The target is a DUF4287 domain-containing protein from Actinomycetes, possibly a single domain of it: MSFQAYLDNAEKQTGITPRAFLDLAAAKNLTKPGEIIAWLKEEHTLGHGHATAIARLITKGPEFIAEHHTGGAALHLDGLAARP

The starting binder is an antibody Fv: VH: EVQLVQSGAEVKKPGSSVKVSCKASGYTFKDYAISWVRQAPGQGLEWMGEIIPGLDLAYYAQKFQGRVTITADESTSTAYMELSSLRSEDTAVYYCARRLSDLTNDIDYWGQGTLVTVSS VL: NFMLTQPHSVSESPGKTVTISCTRSSGSIGRSPVQWYQQRPGSAPTTVIYRNSERPSGVPDRFSGSIDSSSNSASLTISGLKTEDEADYYCQSEDFRANELVFGGGTKLTVL

Binder residues are labelled VH or VL, and numbering is sequential along each chain. All structures and binding changes described here are computational predictions, not experimental observations.

The site is largely helical. In the starting complex, CDR-H2 covers target F3, Y6, H48, T52, A53 and R56, while CDR-H1 reaches target M1 and CDR-H3 rests against target H48. The VL loops meet target A38, K41 and E42 through packing and salt bridges. Each design is built on, and compared with, the best so far, called the working design.

## Design 1: VL N99

VL N99->Q, in CDR-L3, is expected to enhance affinity greatly. The asparagine only grazes target I37 and H48, whereas glutamine packs against I37, probably because its extra methylene gives it the reach. Elsewhere, VH L57 gains contact with target H69. This becomes the working design.

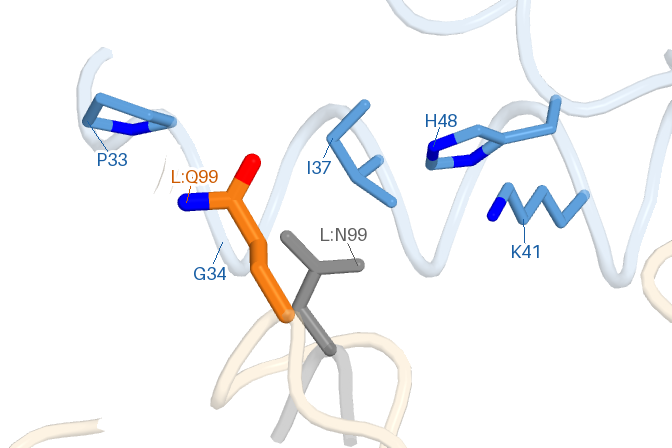
VL N99->Q near target P33, G34, I37, K41 and H48, with the old side chain gray, the new one orange and target residues blue. Only one of the repeated predictions is pictured each time, with dashes for its possible hydrogen bonds; the text goes by what most predictions agree on, which may be fewer bonds.

## Design 2: VH P53 and VL F96

Combining VH P53->I in CDR-H2 with VL F96->V in CDR-L3 outperforms the working design in silico. Neither residue at VH 53 holds a target contact. At VL 96, phenylalanine lies against target A38, K41 and E42, while valine trades the charged E42 for I37, a plausibly better partner for a small hydrophobic group. VH Y59 gains a hydrogen bond to target H48, although VH D31, E50 and Y59 lose some packing. Both edits are carried forward, their separate effects unknown.

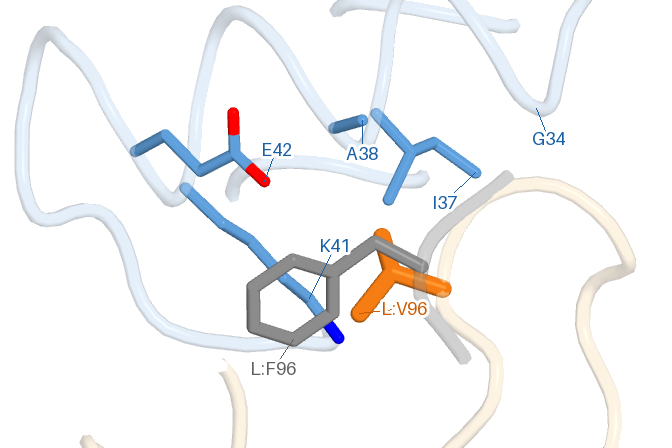
VL F96->V beside target G34, I37, A38, K41 and E42.

## Design 3: VH L57 and VL Q99

VH L57->Q in CDR-H2 and the reversion VL Q99->N are together expected to reduce affinity sharply. Leucine packs against target R56; its replacement hydrogen-bonds to R56 and leans on T52. VL N99 bonds to target H48 but gives up G34 and I37. VL V96 also loses I37, and the hydrogen bonds from VH L55 to target H69 and VH Y59 to target H48 disappear. The new polar contacts appear not to repay these losses, consistent with design 1. Neither edit is kept.

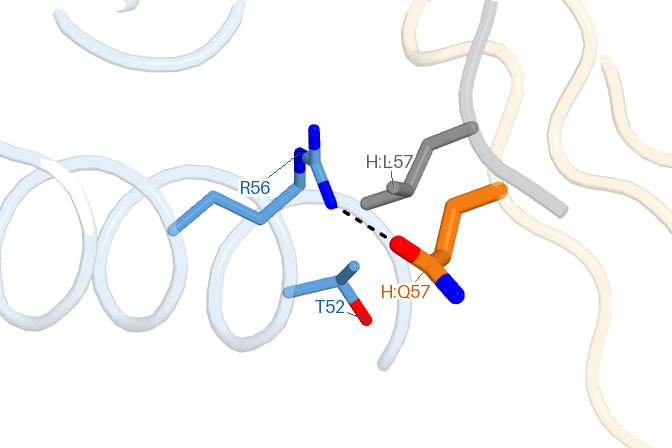
VH L57->Q with target T52 and R56.

## Design 4: VH D31 and VL Q99

With VH D31->Y in CDR-H1 and VL Q99->M, the binder underperforms in silico. Tyrosine rests on target M1 but forfeits the aspartate's hydrogen bond to its backbone. Methionine keeps target G34 and I37 and adds P33, and VH D102 now touches target Y6. Broader packing is therefore not enough, perhaps because the lost hydrogen bond or the glutamine amide matters more. Both edits are dropped.

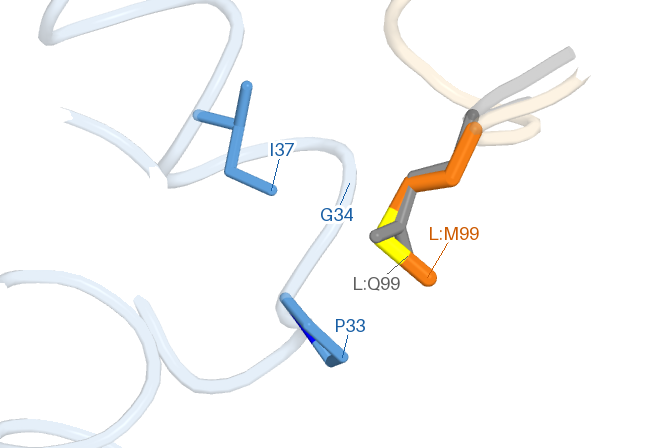
VL Q99->M against target P33, G34 and I37.

## Design 5: VH N105

VH N105->S, in CDR-H3, leaves predicted affinity about the same. Asparagine only brushes target K41 and H48, and the shorter serine has no lasting contact, so there seems little to lose. The working design retains asparagine.

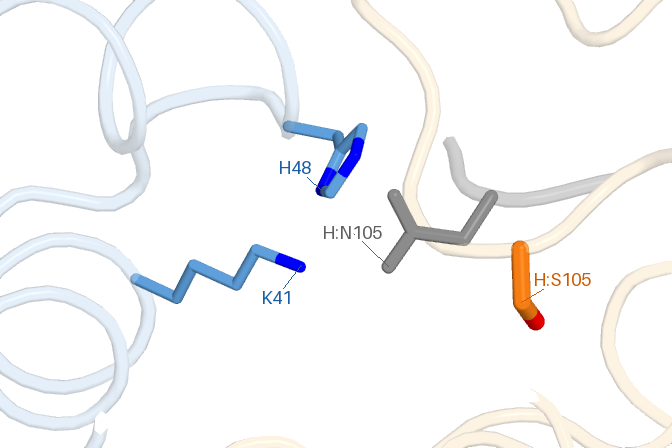
VH N105->S near target K41 and H48.

## Design 6: VH D56 and VH R99

The pair VH D56->S in CDR-H2 and VH R99->K in CDR-H3 is expected to reduce affinity. Aspartate scarcely reaches target H69, while serine hydrogen-bonds to it through its own backbone. Arginine, despite lying near the like-charged target K41, packs against and hydrogen-bonds to H48; lysine hardly meets that ring. Losing the flat guanidinium group may outweigh the gains, which include backbone bonds from VH D102 to target H48 and G49 and a salt bridge from VL R31 to target E42. The working design is unchanged.

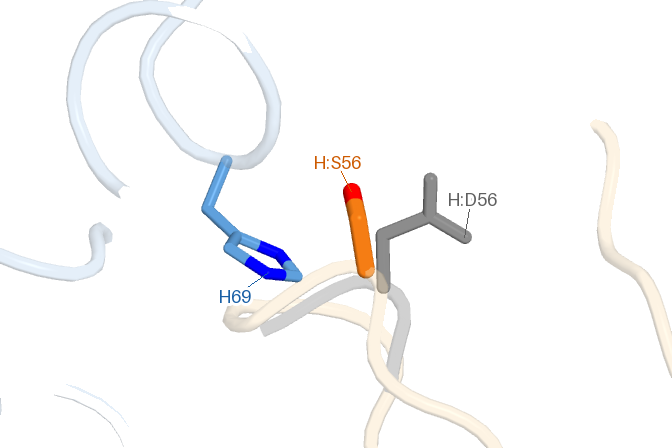
VH D56->S beside target H69.

## Design 7: VL V96

VL V96->T underperforms in silico. Threonine keeps valine's contacts with target I37 and A38 but loses K41, while VH D102 gains a backbone bond to target H48. The two side chains are similar in shape, so the likely cost is placing a hydroxyl where a methyl faces a nonpolar surface. Valine stays.

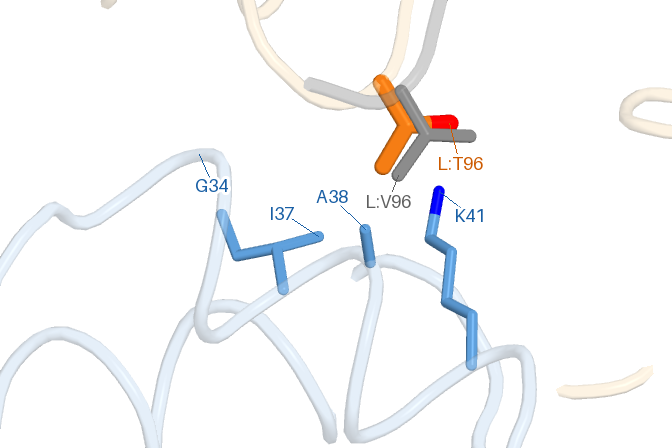
VL V96->T with target G34, I37, A38 and K41.

## Design 8: VH N105

No appreciable change in affinity is expected from VH N105->D. Aspartate turns a glancing contact with target K41 into a salt bridge. The cost of stripping water from the charges may cancel the attraction, and VL E94 already pairs with this lysine in the starting complex. The edit is not adopted.

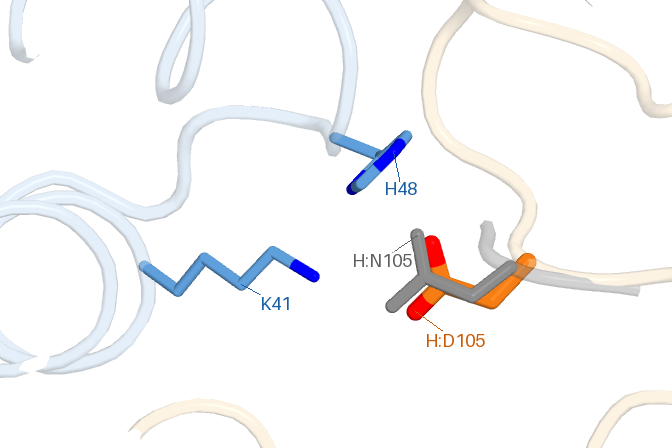
VH N105->D near target K41 and H48.

## Design 9: VH S101 and VL V96

VH S101->D in CDR-H3, together with VL V96->A, is expected to reduce affinity. Serine skims target Y6, H48, G49 and H50, and aspartate makes no stable contact. Alanine retains target A38 but loses I37 and K41, suggesting that it is too short to span this helix face. A new backbone bond between VH K30 and target M1 does not compensate, and both edits are set aside.

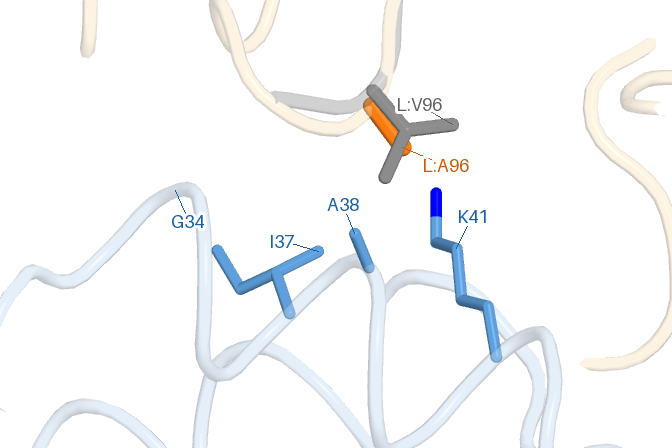
VL V96->A beside target G34, I37, A38 and K41.

## Design 10: VH I52 and VH L55

The CDR-H2 edits VH I52->T and VH L55->V underperform by a wide margin in silico. In the working design, the isoleucine sits on target T52, and the leucine nestles among target F3, Y6, T52 and A53 while its backbone bonds to H69. The variant cannot be placed reliably on the target, so its contacts are unknown. Shrinking both side chains plausibly undermines this hydrophobic cluster. Neither edit is retained.

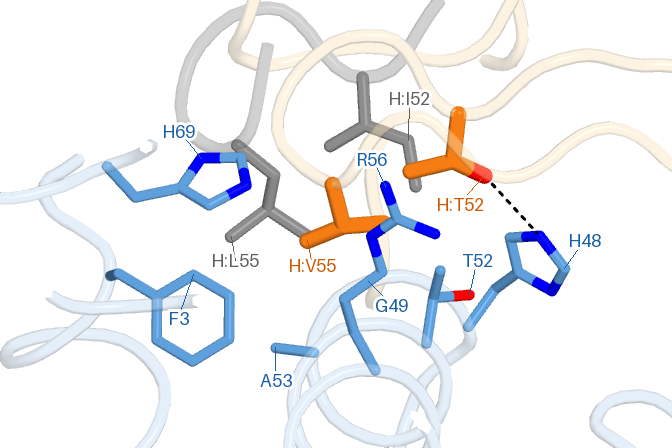
VH L55->V and VH I52->T among target F3, H48, G49, T52, A53, R56 and H69.

## Design 11: VH I52 and VL R97

A large reduction in affinity is expected from VH I52->L with VL R97->S in CDR-L3. Leucine still contacts target T52, as isoleucine does. Arginine lies against target A38, whereas serine only just reaches G34. The lost arginine packing, the altered branching at VH 52, or both could be responsible. The pair is discarded.

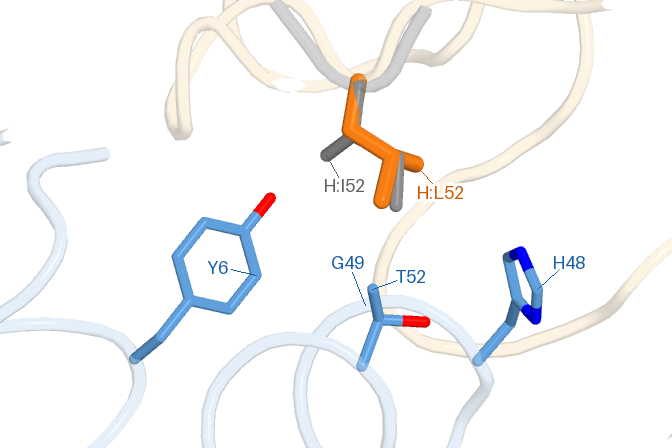
VH I52->L with target Y6, H48, G49 and T52.

## Design 12: VH I52

On its own, VH I52->N strongly underperforms in silico. Asparagine exchanges the packing against target T52 for a hydrogen bond to Y6. Further polar contacts appear, linking VH K30, VH D102 and VL R31 to target M1, H50 and E42, respectively. Their failure to compensate suggests that VH 52 needs nonpolar bulk against the target helix. Isoleucine remains.

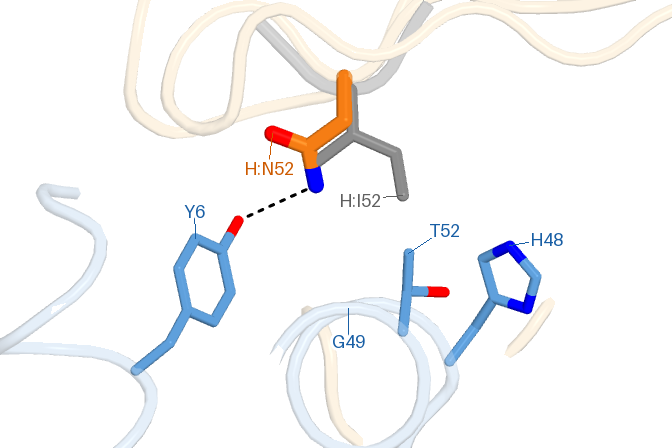
VH I52->N near target Y6, H48, G49 and T52.

## Design 13: VH D56 and VH I107

VH D56->N, with VH I107->L in CDR-H3, is expected to enhance affinity. The marginal contact between VH 56 and target H69 becomes a hydrogen bond from the binder backbone, and VH D102 gains a backbone bond to target H48. VH 107 has no persistent target contact before or after, so any effect there is probably indirect. Serine at VH 56 gives the same H69 bond in design 6, suggesting that a neutral residue helps seat the loop, although neither edit here is tested alone. Both enter the working design.

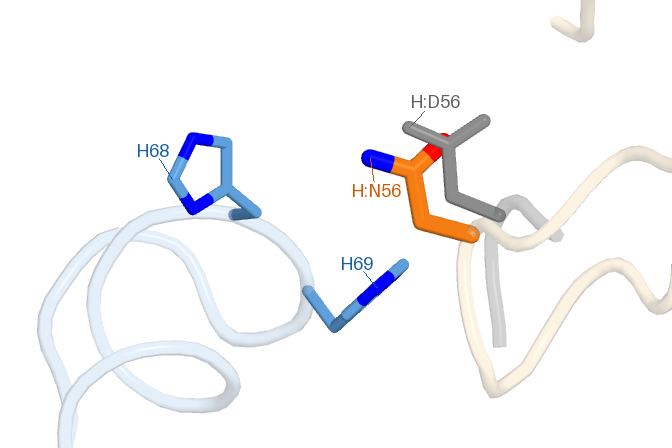
VH D56->N beside target H68 and H69.

## Design 14: VH S101

VH S101->D performs on a par with the working design in silico. Neither side chain engages the target consistently in this background, and serine is retained. The result points to VL V96->A as the likelier liability in design 9, though the working design has since changed.

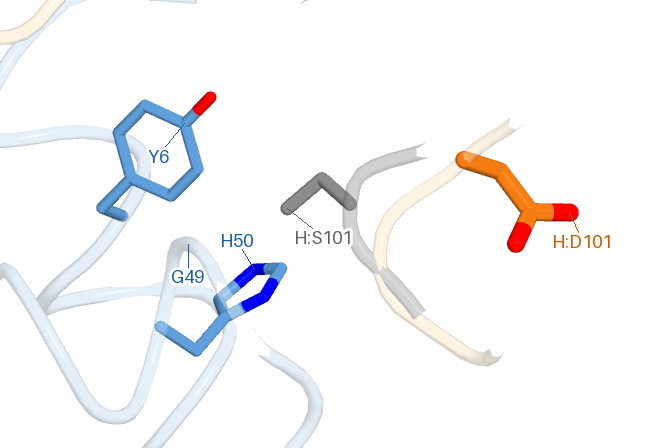
VH S101->D near target Y6, G49 and H50.

## Design 15: VH D31 and VL V96

Together, VH D31->W and VL V96->Q are expected to reduce affinity substantially. Tryptophan replaces the hydrogen bond to the target M1 backbone with packing. Valine here contacts target I37 and A38, whereas glutamine contacts A38 and K41. VH D102 picks up target G49, but VH N56 loses its bond to H69. The missing hydrogen bonds and I37 contact could each contribute, and neither edit is kept.

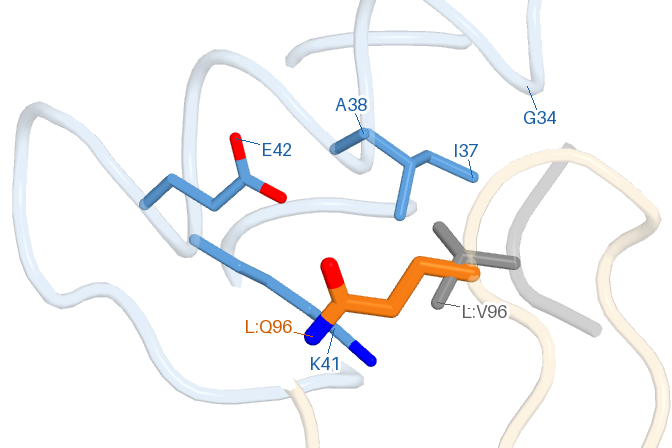
VL V96->Q with target G34, I37, A38, K41 and E42.

## Design 16: VH K30 and VH E50

The design carrying VH K30->A in CDR-H1 and VH E50->H in CDR-H2 underperforms severely in silico. Lysine rests against target M1, while alanine merely skirts M1 and Y6. Histidine hydrogen-bonds to target H48, as glutamate does, and adds packing. However, VH Y59 loses its bond to H48 and replaces VH L57 on target T52, and VH N56 loses its bond to target H69. CDR-H2 may be seated differently, though the cause is not isolated. The working design stands.

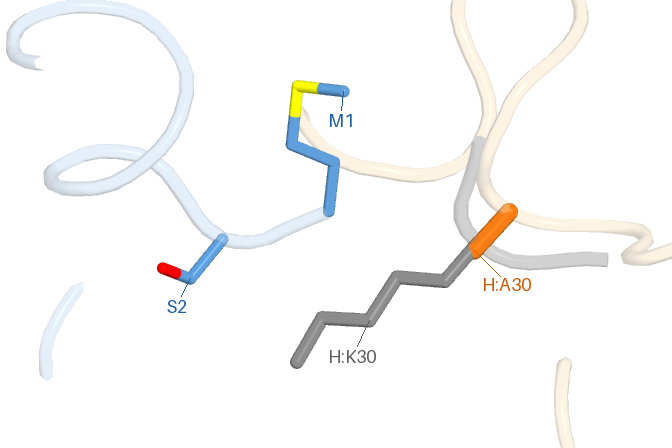
VH K30->A beside target M1 and S2.

## Design 17: VH D31 and VL V96

VH D31->F with VL V96->S is expected to reduce affinity greatly. Like the other aromatics, phenylalanine lies on target M1 without the aspartate's hydrogen bond. Serine keeps target A38 but loses I37, and the VH N56 bond to target H69 again disappears. The result fits a preference for a polar residue at VH 31 and a nonpolar one at VL 96, without separating the two. Neither edit is adopted.

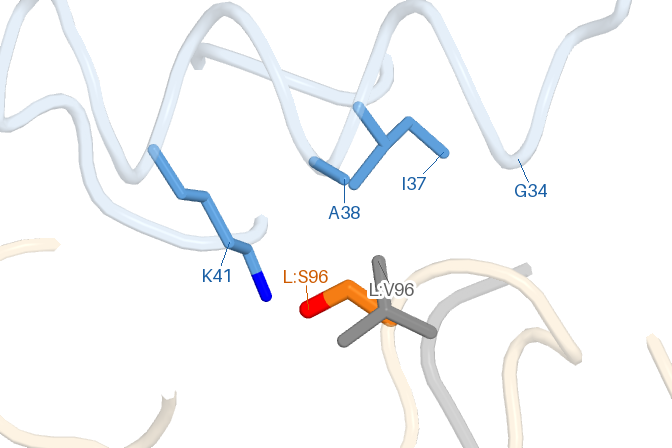
VL V96->S near target G34, I37, A38 and K41.

## The resulting binder

Design 13 ranks highest and far outperforms the starting binder in silico. It carries VH P53->I, D56->N and I107->L, and VL F96->V and N99->Q.

Its sequence is: VH: EVQLVQSGAEVKKPGSSVKVSCKASGYTFKDYAISWVRQAPGQGLEWMGEIIIGLNLAYYAQKFQGRVTITADESTSTAYMELSSLRSEDTAVYYCARRLSDLTNDLDYWGQGTLVTVSS VL: NFMLTQPHSVSESPGKTVTISCTRSSGSIGRSPVQWYQQRPGSAPTTVIYRNSERPSGVPDRFSGSIDSSSNSASLTISGLKTEDEADYYCQSEDVRAQELVFGGGTKLTVL

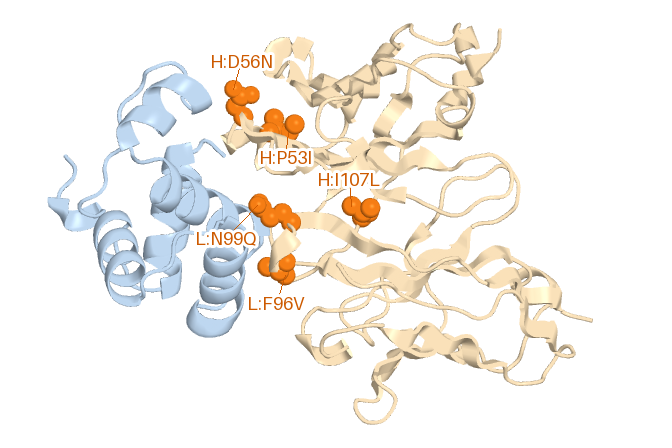
The whole final complex, with the target pale blue, the binder pale orange and side chains that differ from the start as orange spheres.

## What the target favors

The predictions favor two packed regions in this confidently modelled interface. In CDR-H2, the aliphatic VH I52, L55 and L57 cover target F3, Y6, T52, A53, R56 and H69, with the clearest evidence for isoleucine at VH 52. In CDR-L3, the surface around target I37 and A38 favors a compact hydrophobic valine at VL 96 and the reach of glutamine at VL 99.

Polar contacts surround these regions. Target H48 takes hydrogen bonds from VH E50, Y59 and the D102 backbone, with VH R99 packed alongside. Target M1 meets VH K30 and D31, and a neutral residue at VH 56 can accompany a backbone bond to target H69. VL R31, E94 and R97 form salt bridges with target E42, K41 and E35, respectively. Support for these positions is less direct, resting on modelled contacts and paired edits.

The predictions disfavor polar replacements at VH 52 and VL 96 and a shorter amide at VL 99. On paired evidence only, they also disfavor alanine at VL 96, aromatics at VH 31 and loss of the arginines at VH 99 and VL 97. Added negative charge at VH 101 or 105 brings no expected gain, and a new hydrogen bond is generally a poor trade for established hydrophobic packing.